# Mutating a minibinder against a bacterial 4Fe-4S ferredoxin

The target was a bacterial 4Fe-4S ferredoxin.

Target sequence: MSKSQKLQQKITKKNSRRGIVYIIKDRCKECGLCIEFCPMGVLQKSTEFNIHGYHFPIVVEKPPEKVCIACGFCTLICPEFAIYSKVMEVEQNDS

Starting binder: QNAIREQIFANLREKKIGPGSYSESFIEKTKRKYRELFKKKGINLKDFGYEDMEKMMEIFSDELIEKIYEQILDIEDSNERMEKHLELLLNQ

This is the structural model for those sequences.
């Protein structure tokens, strides 16, 4: 890894907040709010349809910069509550 | 934090989605209002950094998610639900 990549990993690890995104595909009505307003830019429109004919969001991460931080905003803005995030359990590695 | 989110998610897995769809014009209006909200709160989505993350999580807390969930679940019409949802957020 380059020096820049090592520094970026340290900054991400120092912040210690990572998340996992869950999508309830068949609740999604393709409003696009979660995709546009994801601050980390990890959501994009799928090329597939759910059972109601809507393109649901999918997660595409590009570590270390573009990763979910479980900010919760996608859950907050989704009027169908089709998406949520959980904080990843990373504290168990503390001494 | 995860406990609140897990309870909301578990309840929603068992619920069928409501009727209705979102008109394109209503979606674009809603996006415009959210852009204005982030600007007012000083949250920079284009160059999102640690300070923006702290602001977002303080303003848009899990407690707010729970309050909104409780107030909009009974609204069956999708456009009415999105409008109420946005109203609740804008009053923060």
């Amino acid at each position: 890894m380059s020096k820049s990549q090592k520094l970026q990993q340290k900054i991400t690890k120092k912040n210690s907040r990572r998340g996992i995104v869950y999508i309830i595909k068949d609740r999604c009505k393709e409003c696009g709010l979660c995709i546009e307003f994801c601050p980390m830019g990890v959501l994009q429109k799928s090329t597939e349809f759910n059972i109601h004919g809507y393109h649901f969001p999918i997660v595409v991460e590009k570590p270390p910069e573009k990763v979910c931080i479980a900010c919760g905003f996608c859950t907050l803005i989704c009027p169908e509550f089709a998406i949520y995030s959980k904080v990843m359990e990373v504290e168990q590695n503390d001494s | 934090q995860n406990a609140i989110r897990e309870q909301i998610f578990a309840n929603l897995r068992e619920k069928k989605i409501g009727p209705g769809s979102y008109s394109e014009s209503f979606i674009e209006k809603t996006k415009r209002k959210y852009r204005e909200l982030f600007k007012k709160k000083g949250i920079n989505l284009k160059d999102f950094g640690y300070e923006d993350m702290e602001k977002m999580m303080e303003i848009f807390s899990d407690e707010l998610i729970e309050k909104i969930y409780e107030q909009i679940l009974d609204i069956e019409d999708s456009n009415e639900r999105m409008e109420k949802h946005l109203e609740l957020l804008l009053n923060q």

All structures and outcomes here were computed from models of the binding interface, and none was measured.

## Q1N/F9M

The Q1N/F9M mutant was predicted to bind about as well as the starting design, which remained the incumbent. At the binder's N-terminus, the shorter asparagine lost glutamine's hydrogen bond to target R17. In helix 1, methionine lay against target I24 and Y84 as phenylalanine had, suggesting that a flexible hydrophobic chain could stand in for the ring.

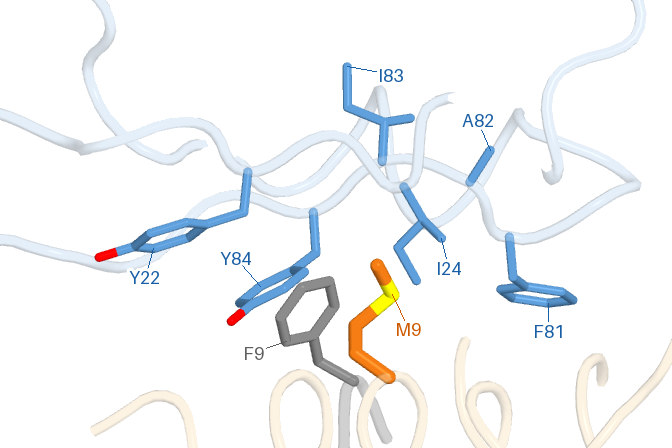
F9M near target I24 and Y84, with the old side chain gray, the new one orange and target residues blue. These views use one predicted model apiece and draw its polar contacts as dashes; the text goes by what most predictions agree on, which may be fewer bonds.

## R35Y/R81N

R35Y/R81N left predicted binding essentially unchanged and was not kept. Binder R35 in helix 2 and R81 in helix 5 had formed salt bridges with target E36 and E80, respectively. Tyrosine hydrogen-bonded to E36 instead and still touched target F37, while asparagine preserved the bond to the backbone of target P79. Neutral polar groups apparently sufficed here.

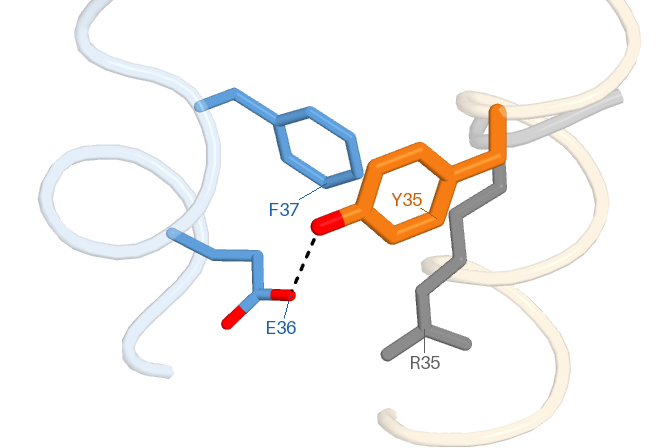
R35Y beside target E36 and F37.

## K31P/L45M

K31P/L45M was predicted to bind far worse and was discarded. Binder K31 in helix 2 had paired with target E36 and leaned on F37, while binder L45, in a loop, touched target F37 and P39. The mutant could not be placed reliably, so its contacts were unknown. Proline lacks a backbone amide hydrogen and may have disrupted the helix, although its effect was not separated from that of L45M.

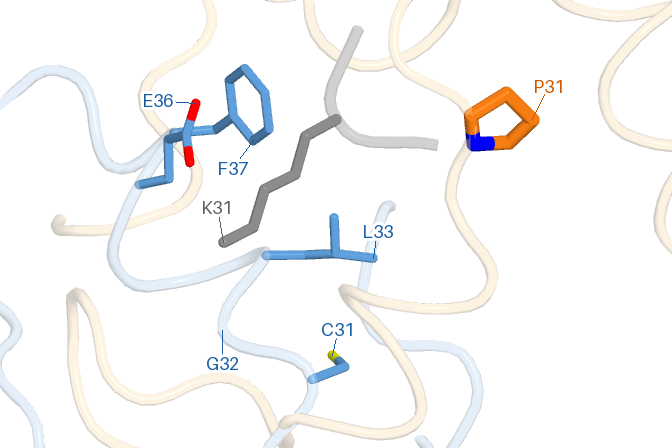
K31P overlaid on the incumbent's pose, near target E36 and F37.

## Q1E/R81L

With Q1E/R81L, predicted binding stayed level, and the incumbent stood. The N-terminal glutamate turned a hydrogen bond with target R17 into a salt bridge and reached target V87. Leucine at binder position 81 rested against target P79, giving up arginine's backbone hydrogen bond and salt bridge but also removing a positive charge near target K29. Gains and losses may have cancelled.

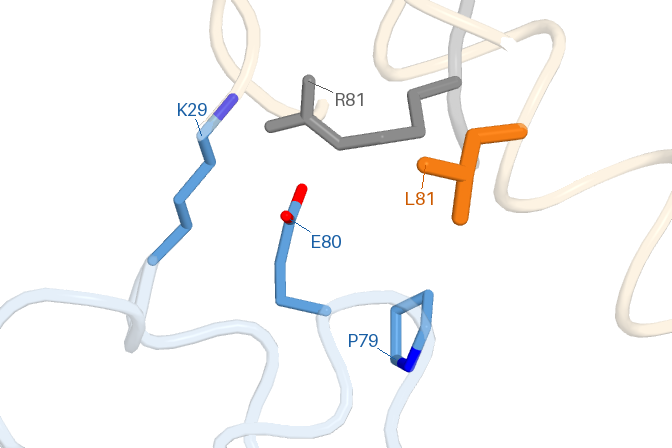
R81L with target K29, P79 and E80.

## N2E/I17S

N2E/I17S was predicted to bind much like the incumbent and was set aside. Binder N2 in helix 1 had contacted target K86 and V87, bonding to the latter's backbone, whereas glutamate only grazed them. In the following loop, serine kept isoleucine's contact with target R27 but lost H52. These lost contacts seemed dispensable.

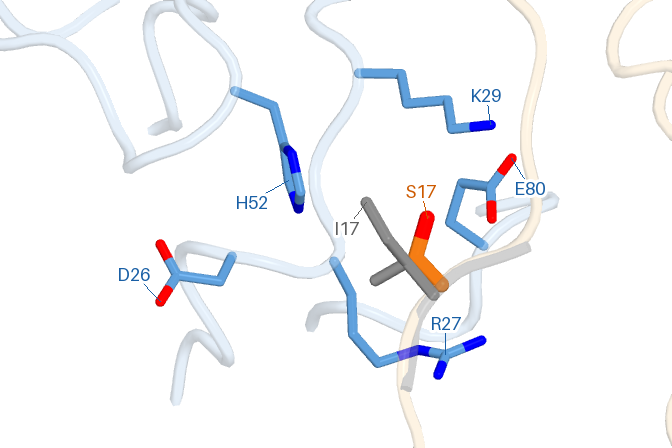
I17S near target R27, K29 and H52.

## K31R/I65F

The prediction for K31R/I65F showed no real change in binding, so the incumbent stayed. Arginine in helix 2 conserved lysine's charge, its salt bridge with target E36 and its contact with F37. In helix 4, isoleucine had touched target G72 and L76, while the larger phenylalanine met T75 and F81, apparently trading one patch for another.

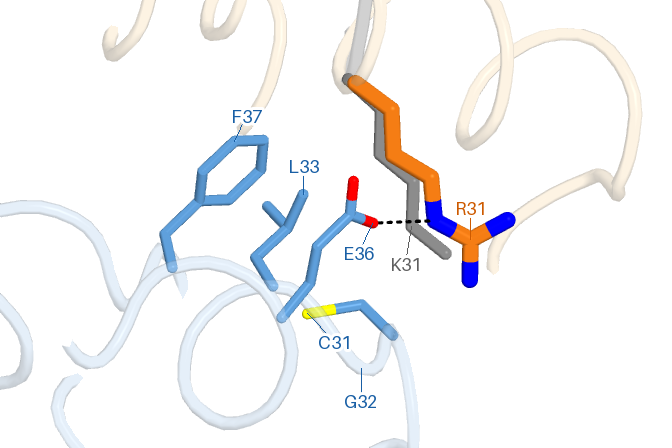
K31R alongside target L33, E36 and F37.

## Y22Q/L89F

Y22Q/L89F was predicted to bind worse and was dropped. Binder Y22, a loop residue, had spread across target K29, C31, P79 and E80. Glutamine kept the hydrogen bond to E80 but nestled only against P79. In helix 5, phenylalanine added target F73 to leucine's contact with L76. Losing the broad tyrosine ring was a plausible cause, though L89F could have contributed.

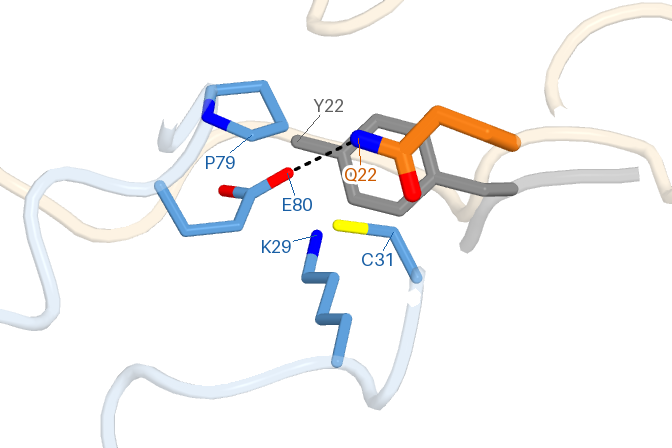
Y22Q among target K29, C31, P79 and E80.

## K15N/I17V

K15N/I17V made little difference to predicted binding and was not adopted. Both positions lay in the loop after helix 1. Binder residue 15 bonded to target R27 through its backbone, which probably explained why asparagine served as well as lysine. Valine, like serine before it, stayed against target R27 and lost H52.

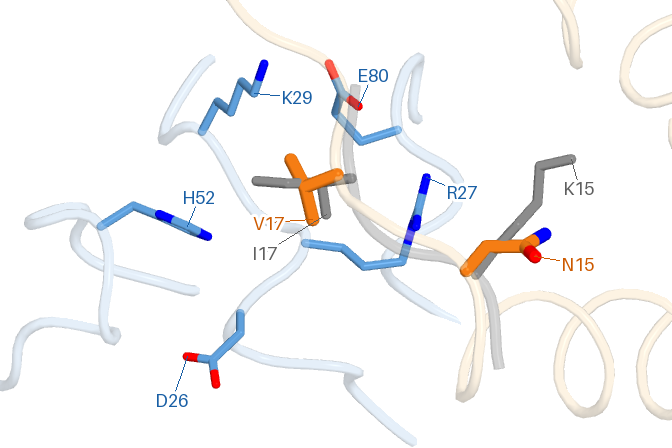
K15N and I17V near target R27 and H52.

## F9V

On its own, F9V was predicted to bind about as well as the incumbent, which was retained. The smaller valine still reached target I24 and Y84 from helix 1. Nearby, binder R5 gained contacts with target G72 and T75, while binder N2 lost target V87. As with methionine, a nonaromatic hydrophobic residue seemed adequate in this background.

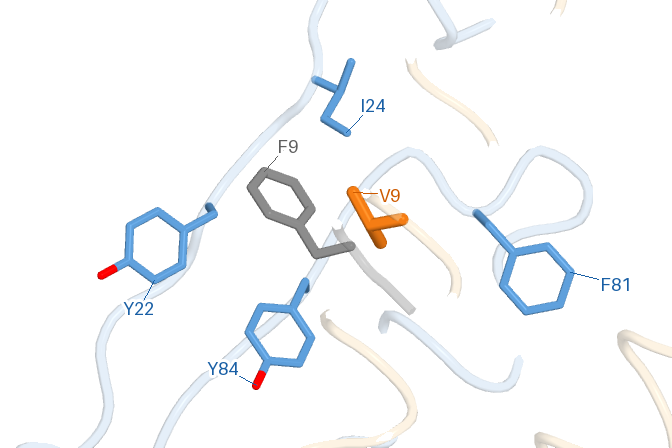
F9V facing target I24, F81 and Y84.

## K16E/Y50R

Predicted binding hardly moved with K16E/Y50R, and neither mutation was kept. Binder loop position 16 only brushed target R27 with either charge. In helix 3, tyrosine had touched target N15, whereas arginine merely skimmed K14. Both binder positions appeared peripheral.

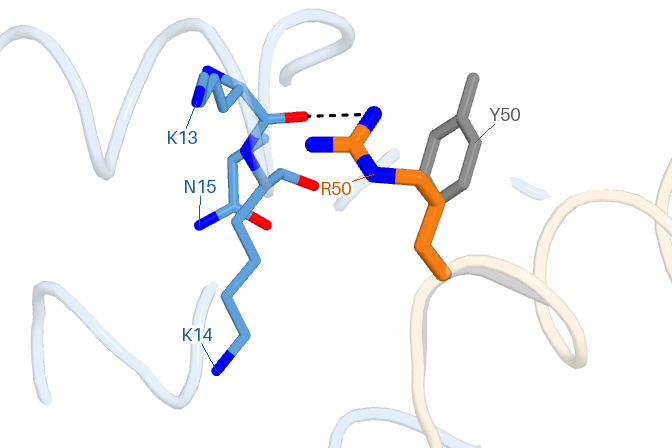
Y50R near target K13, K14 and N15.

## Q1H

Q1H was predicted to bind neither better nor worse, leaving the incumbent in place. Histidine lost the hydrogen bond to target R17 and found no lasting partner. Together with the asparagine and glutamate mutants, this suggested that the binder's first residue contributed little.

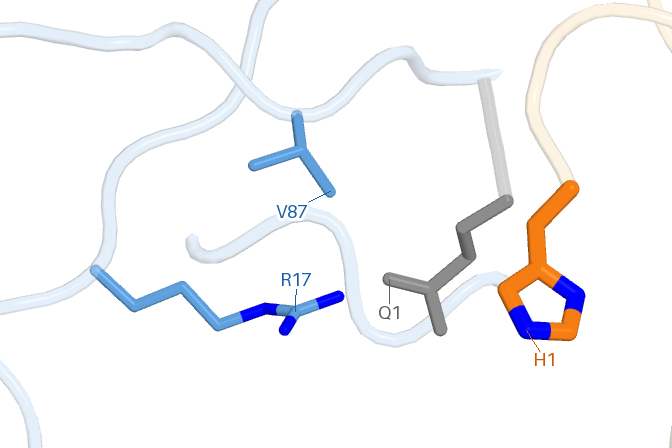
Q1H with target R17 and V87.

## H85Q

H85Q was predicted to bind better and became the incumbent. Histidine in helix 5 had hydrogen-bonded to the backbone of target L76 and touched I77 and F81. Glutamine kept the L76 bond and the I77 contact, let go of F81, and added a bond to the backbone of target C78.

Because the mutation came alone, the gain could be assigned to it. A flexible amide that can both donate and accept hydrogen bonds probably matched this stretch of backbone better than a rigid ring did.

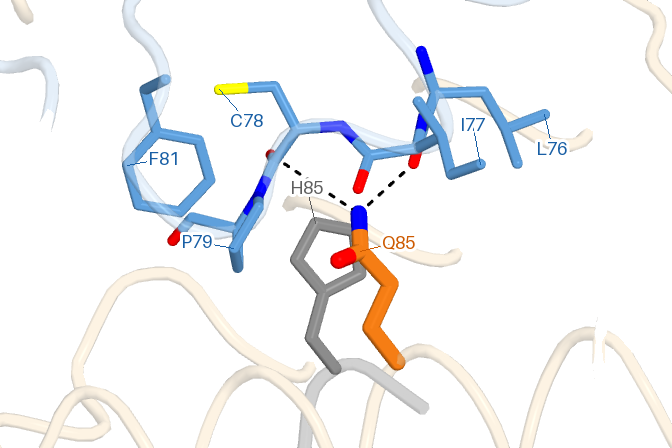
H85Q beside target L76, I77, C78, P79 and F81.

## F9V/R35H

Added to the H85Q incumbent, F9V/R35H was predicted to bind worse and was rejected. Binder F9 now lay against target T75, F81 and Y84, of which valine reached only Y84. Histidine in helix 2 replaced the salt bridge to target E36 with a hydrogen bond. Binder Q85 also lost its bond to target C78, and binder M56 lost target P39.

F9V had been harmless earlier, as had losing this salt bridge in R35Y/R81N. The ring may have mattered more in the new background, or histidine may have been a poorer substitute than tyrosine.

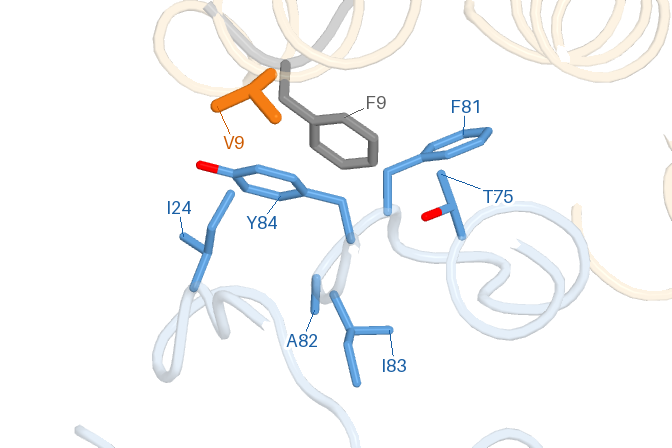
F9V near target T75, F81 and Y84.

## R13K/I17V

R13K/I17V roughly matched the incumbent in predicted binding and was not carried forward. Binder R13 in helix 1 had hydrogen-bonded to target Y84, while lysine made no consistent contact. Valine in the loop again kept target R27 and lost H52. Neither lost interaction appeared essential.

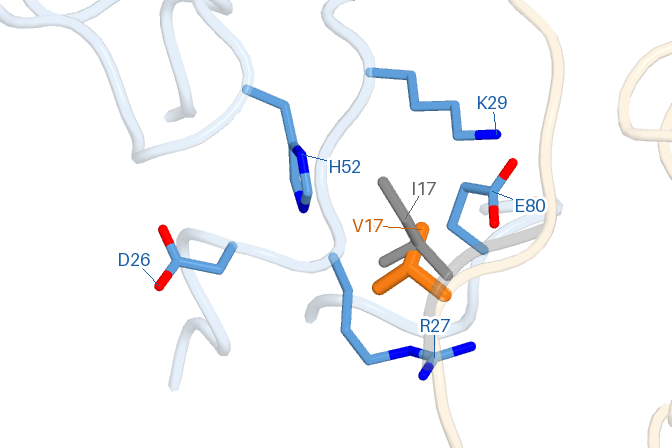
I17V with target R27, K29 and H52.

## Y69W/R81Q

Far worse binding was predicted for Y69W/R81Q, so the incumbent held. Binder Y69 in helix 4 and R81 in helix 5 had both touched target F81, and the arginine also bonded to target P79 and E80. No dependable model of the mutant complex emerged.

Asparagine and leucine had been tolerated at binder position 81, which cast suspicion on the bulky tryptophan crowding target F81. Those mutants preceded H85Q, however, so R81Q could not be cleared.

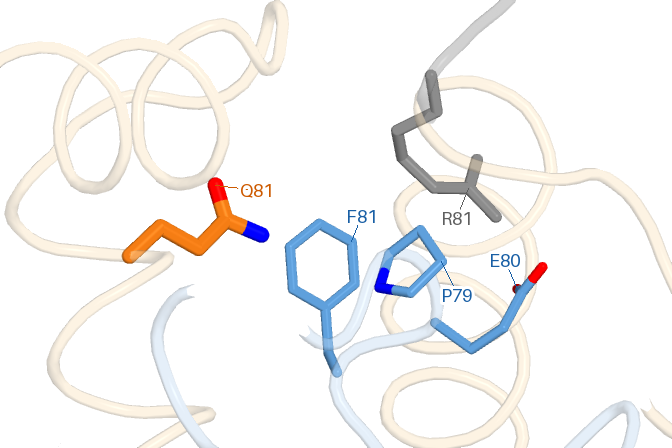
R81Q superimposed on the incumbent's pose, with target P79, E80 and F81.

## M57I/I65F

M57I/I65F was predicted to bind better, and both mutations joined H85Q in the incumbent. In helix 3, methionine had touched target C71, whereas isoleucine lay against R17. In helix 4, phenylalanine kept target T75 and L76 and exchanged G72 for F81. Binder Q85 gained target P79, while binder L89 lost target L76.

An aromatic ring spanning target L76 and F81 plausibly suited that hydrophobic surface. In the neutral K31R/I65F mutant, it had reached F81 without keeping L76. Still, neither M57I nor I65F was tested alone, so the credit belonged to the pair.

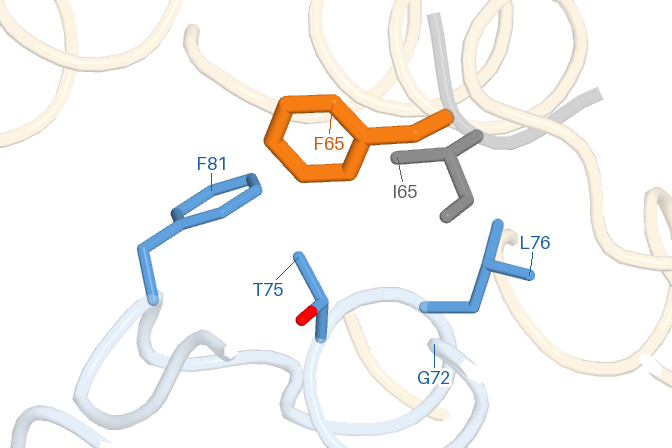
I65F among target G72, T75, L76 and F81.

## F9R/F65I

With F9R/F65I, the binder was predicted to bind worse, and both phenylalanines were retained. Binder F9 had covered target I24, T75, F81 and Y84, whereas arginine scarcely reached Y84. Restoring isoleucine in helix 4 traded target F81 back for G72. A charged side chain probably fitted the largely nonpolar patch poorly, but both mutations withdrew a ring from target F81, and either could have mattered.

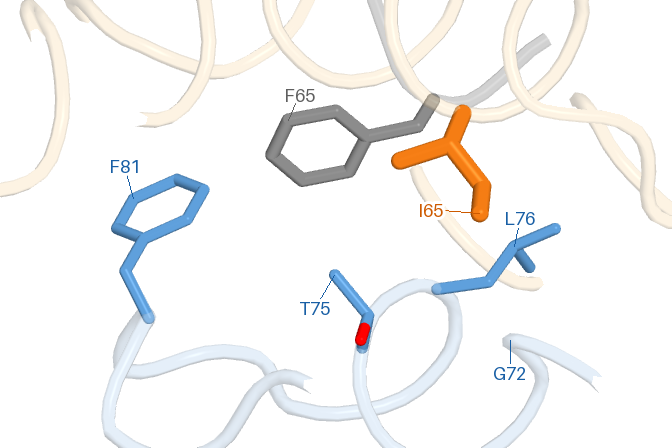
F65I beside target G72, T75, L76 and F81.

## S61I/L64V

S61I/L64V was predicted to bind far worse and was not kept. In the loop before helix 4, isoleucine settled against target L76, which serine had hardly reached. Within that helix, valine lost leucine's contact with the same residue. Helix 3 contacts also shifted, with binder M53 gaining target C71 as binder M56 lost it, and binder Y34 in helix 2 lost target F73.

The contacts alone did not explain so large a drop. Both new residues branch close to the backbone and may have distorted the start of helix 4.

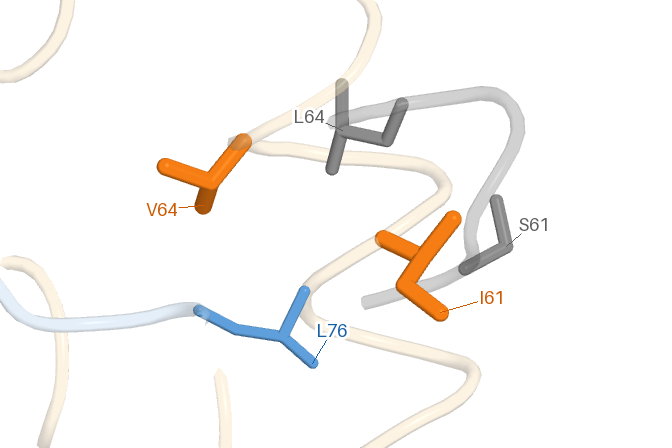
S61I and L64V near target L76, with the incumbent overlaid on the mutant's pose.

## The final design

The best design overall carried M57I/I65F/H85Q. It was predicted to bind far better than the starting design, and its interface was modelled with confidence.

Final binder: QNAIREQIFANLREKKIGPGSYSESFIEKTKRKYRELFKKKGINLKDFGYEDMEKMIEIFSDELFEKIYEQILDIEDSNERMEKQLELLLNQ

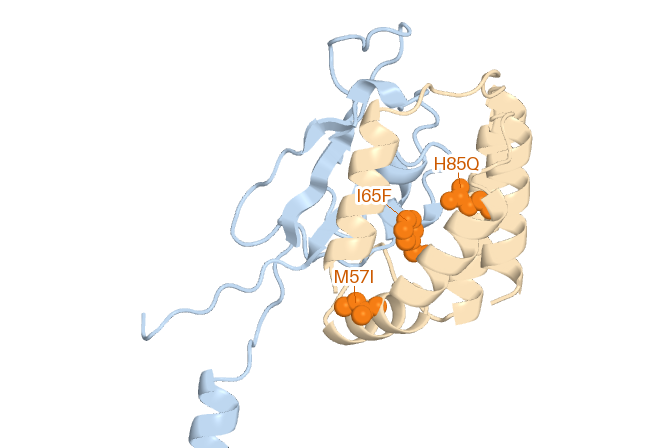
The final complex, with the target pale blue, the binder pale orange and the M57I, I65F and H85Q side chains as orange spheres.

## What this target wanted from a binder

The predictions favored hydrophobic coverage around target L76 and F81, supplied by binder F9, L12, F60, L64, F65, Y69 and I72, with F65 favored in combination with I57. Beside that patch, they favored glutamine at binder position 85, bonding to the backbone of target L76 and C78. This was the only gain traced to a single mutation.

The models also favored keeping the broad ring of binder Y22 against target K29, C31, P79 and E80. Binder Y34 and F38 covered target F37 and F73, and the backbone of binder residues 18 to 20 bonded to target K29, though these positions were never mutated. Binder positions 1, 2, 13, 15, 16, 17 and 50 tolerated the substitutions tried, and the salt bridges from binder R35 and R81 were replaceable in the starting background.

The predictions disfavored mutants with proline at binder position 31, tryptophan at 69, arginine at 9, or isoleucine at 61 with valine at 64. Once Q85 was present, they also disfavored F9V/R35H. Each of these warnings came from paired mutations, so blame on any single residue remained an inference.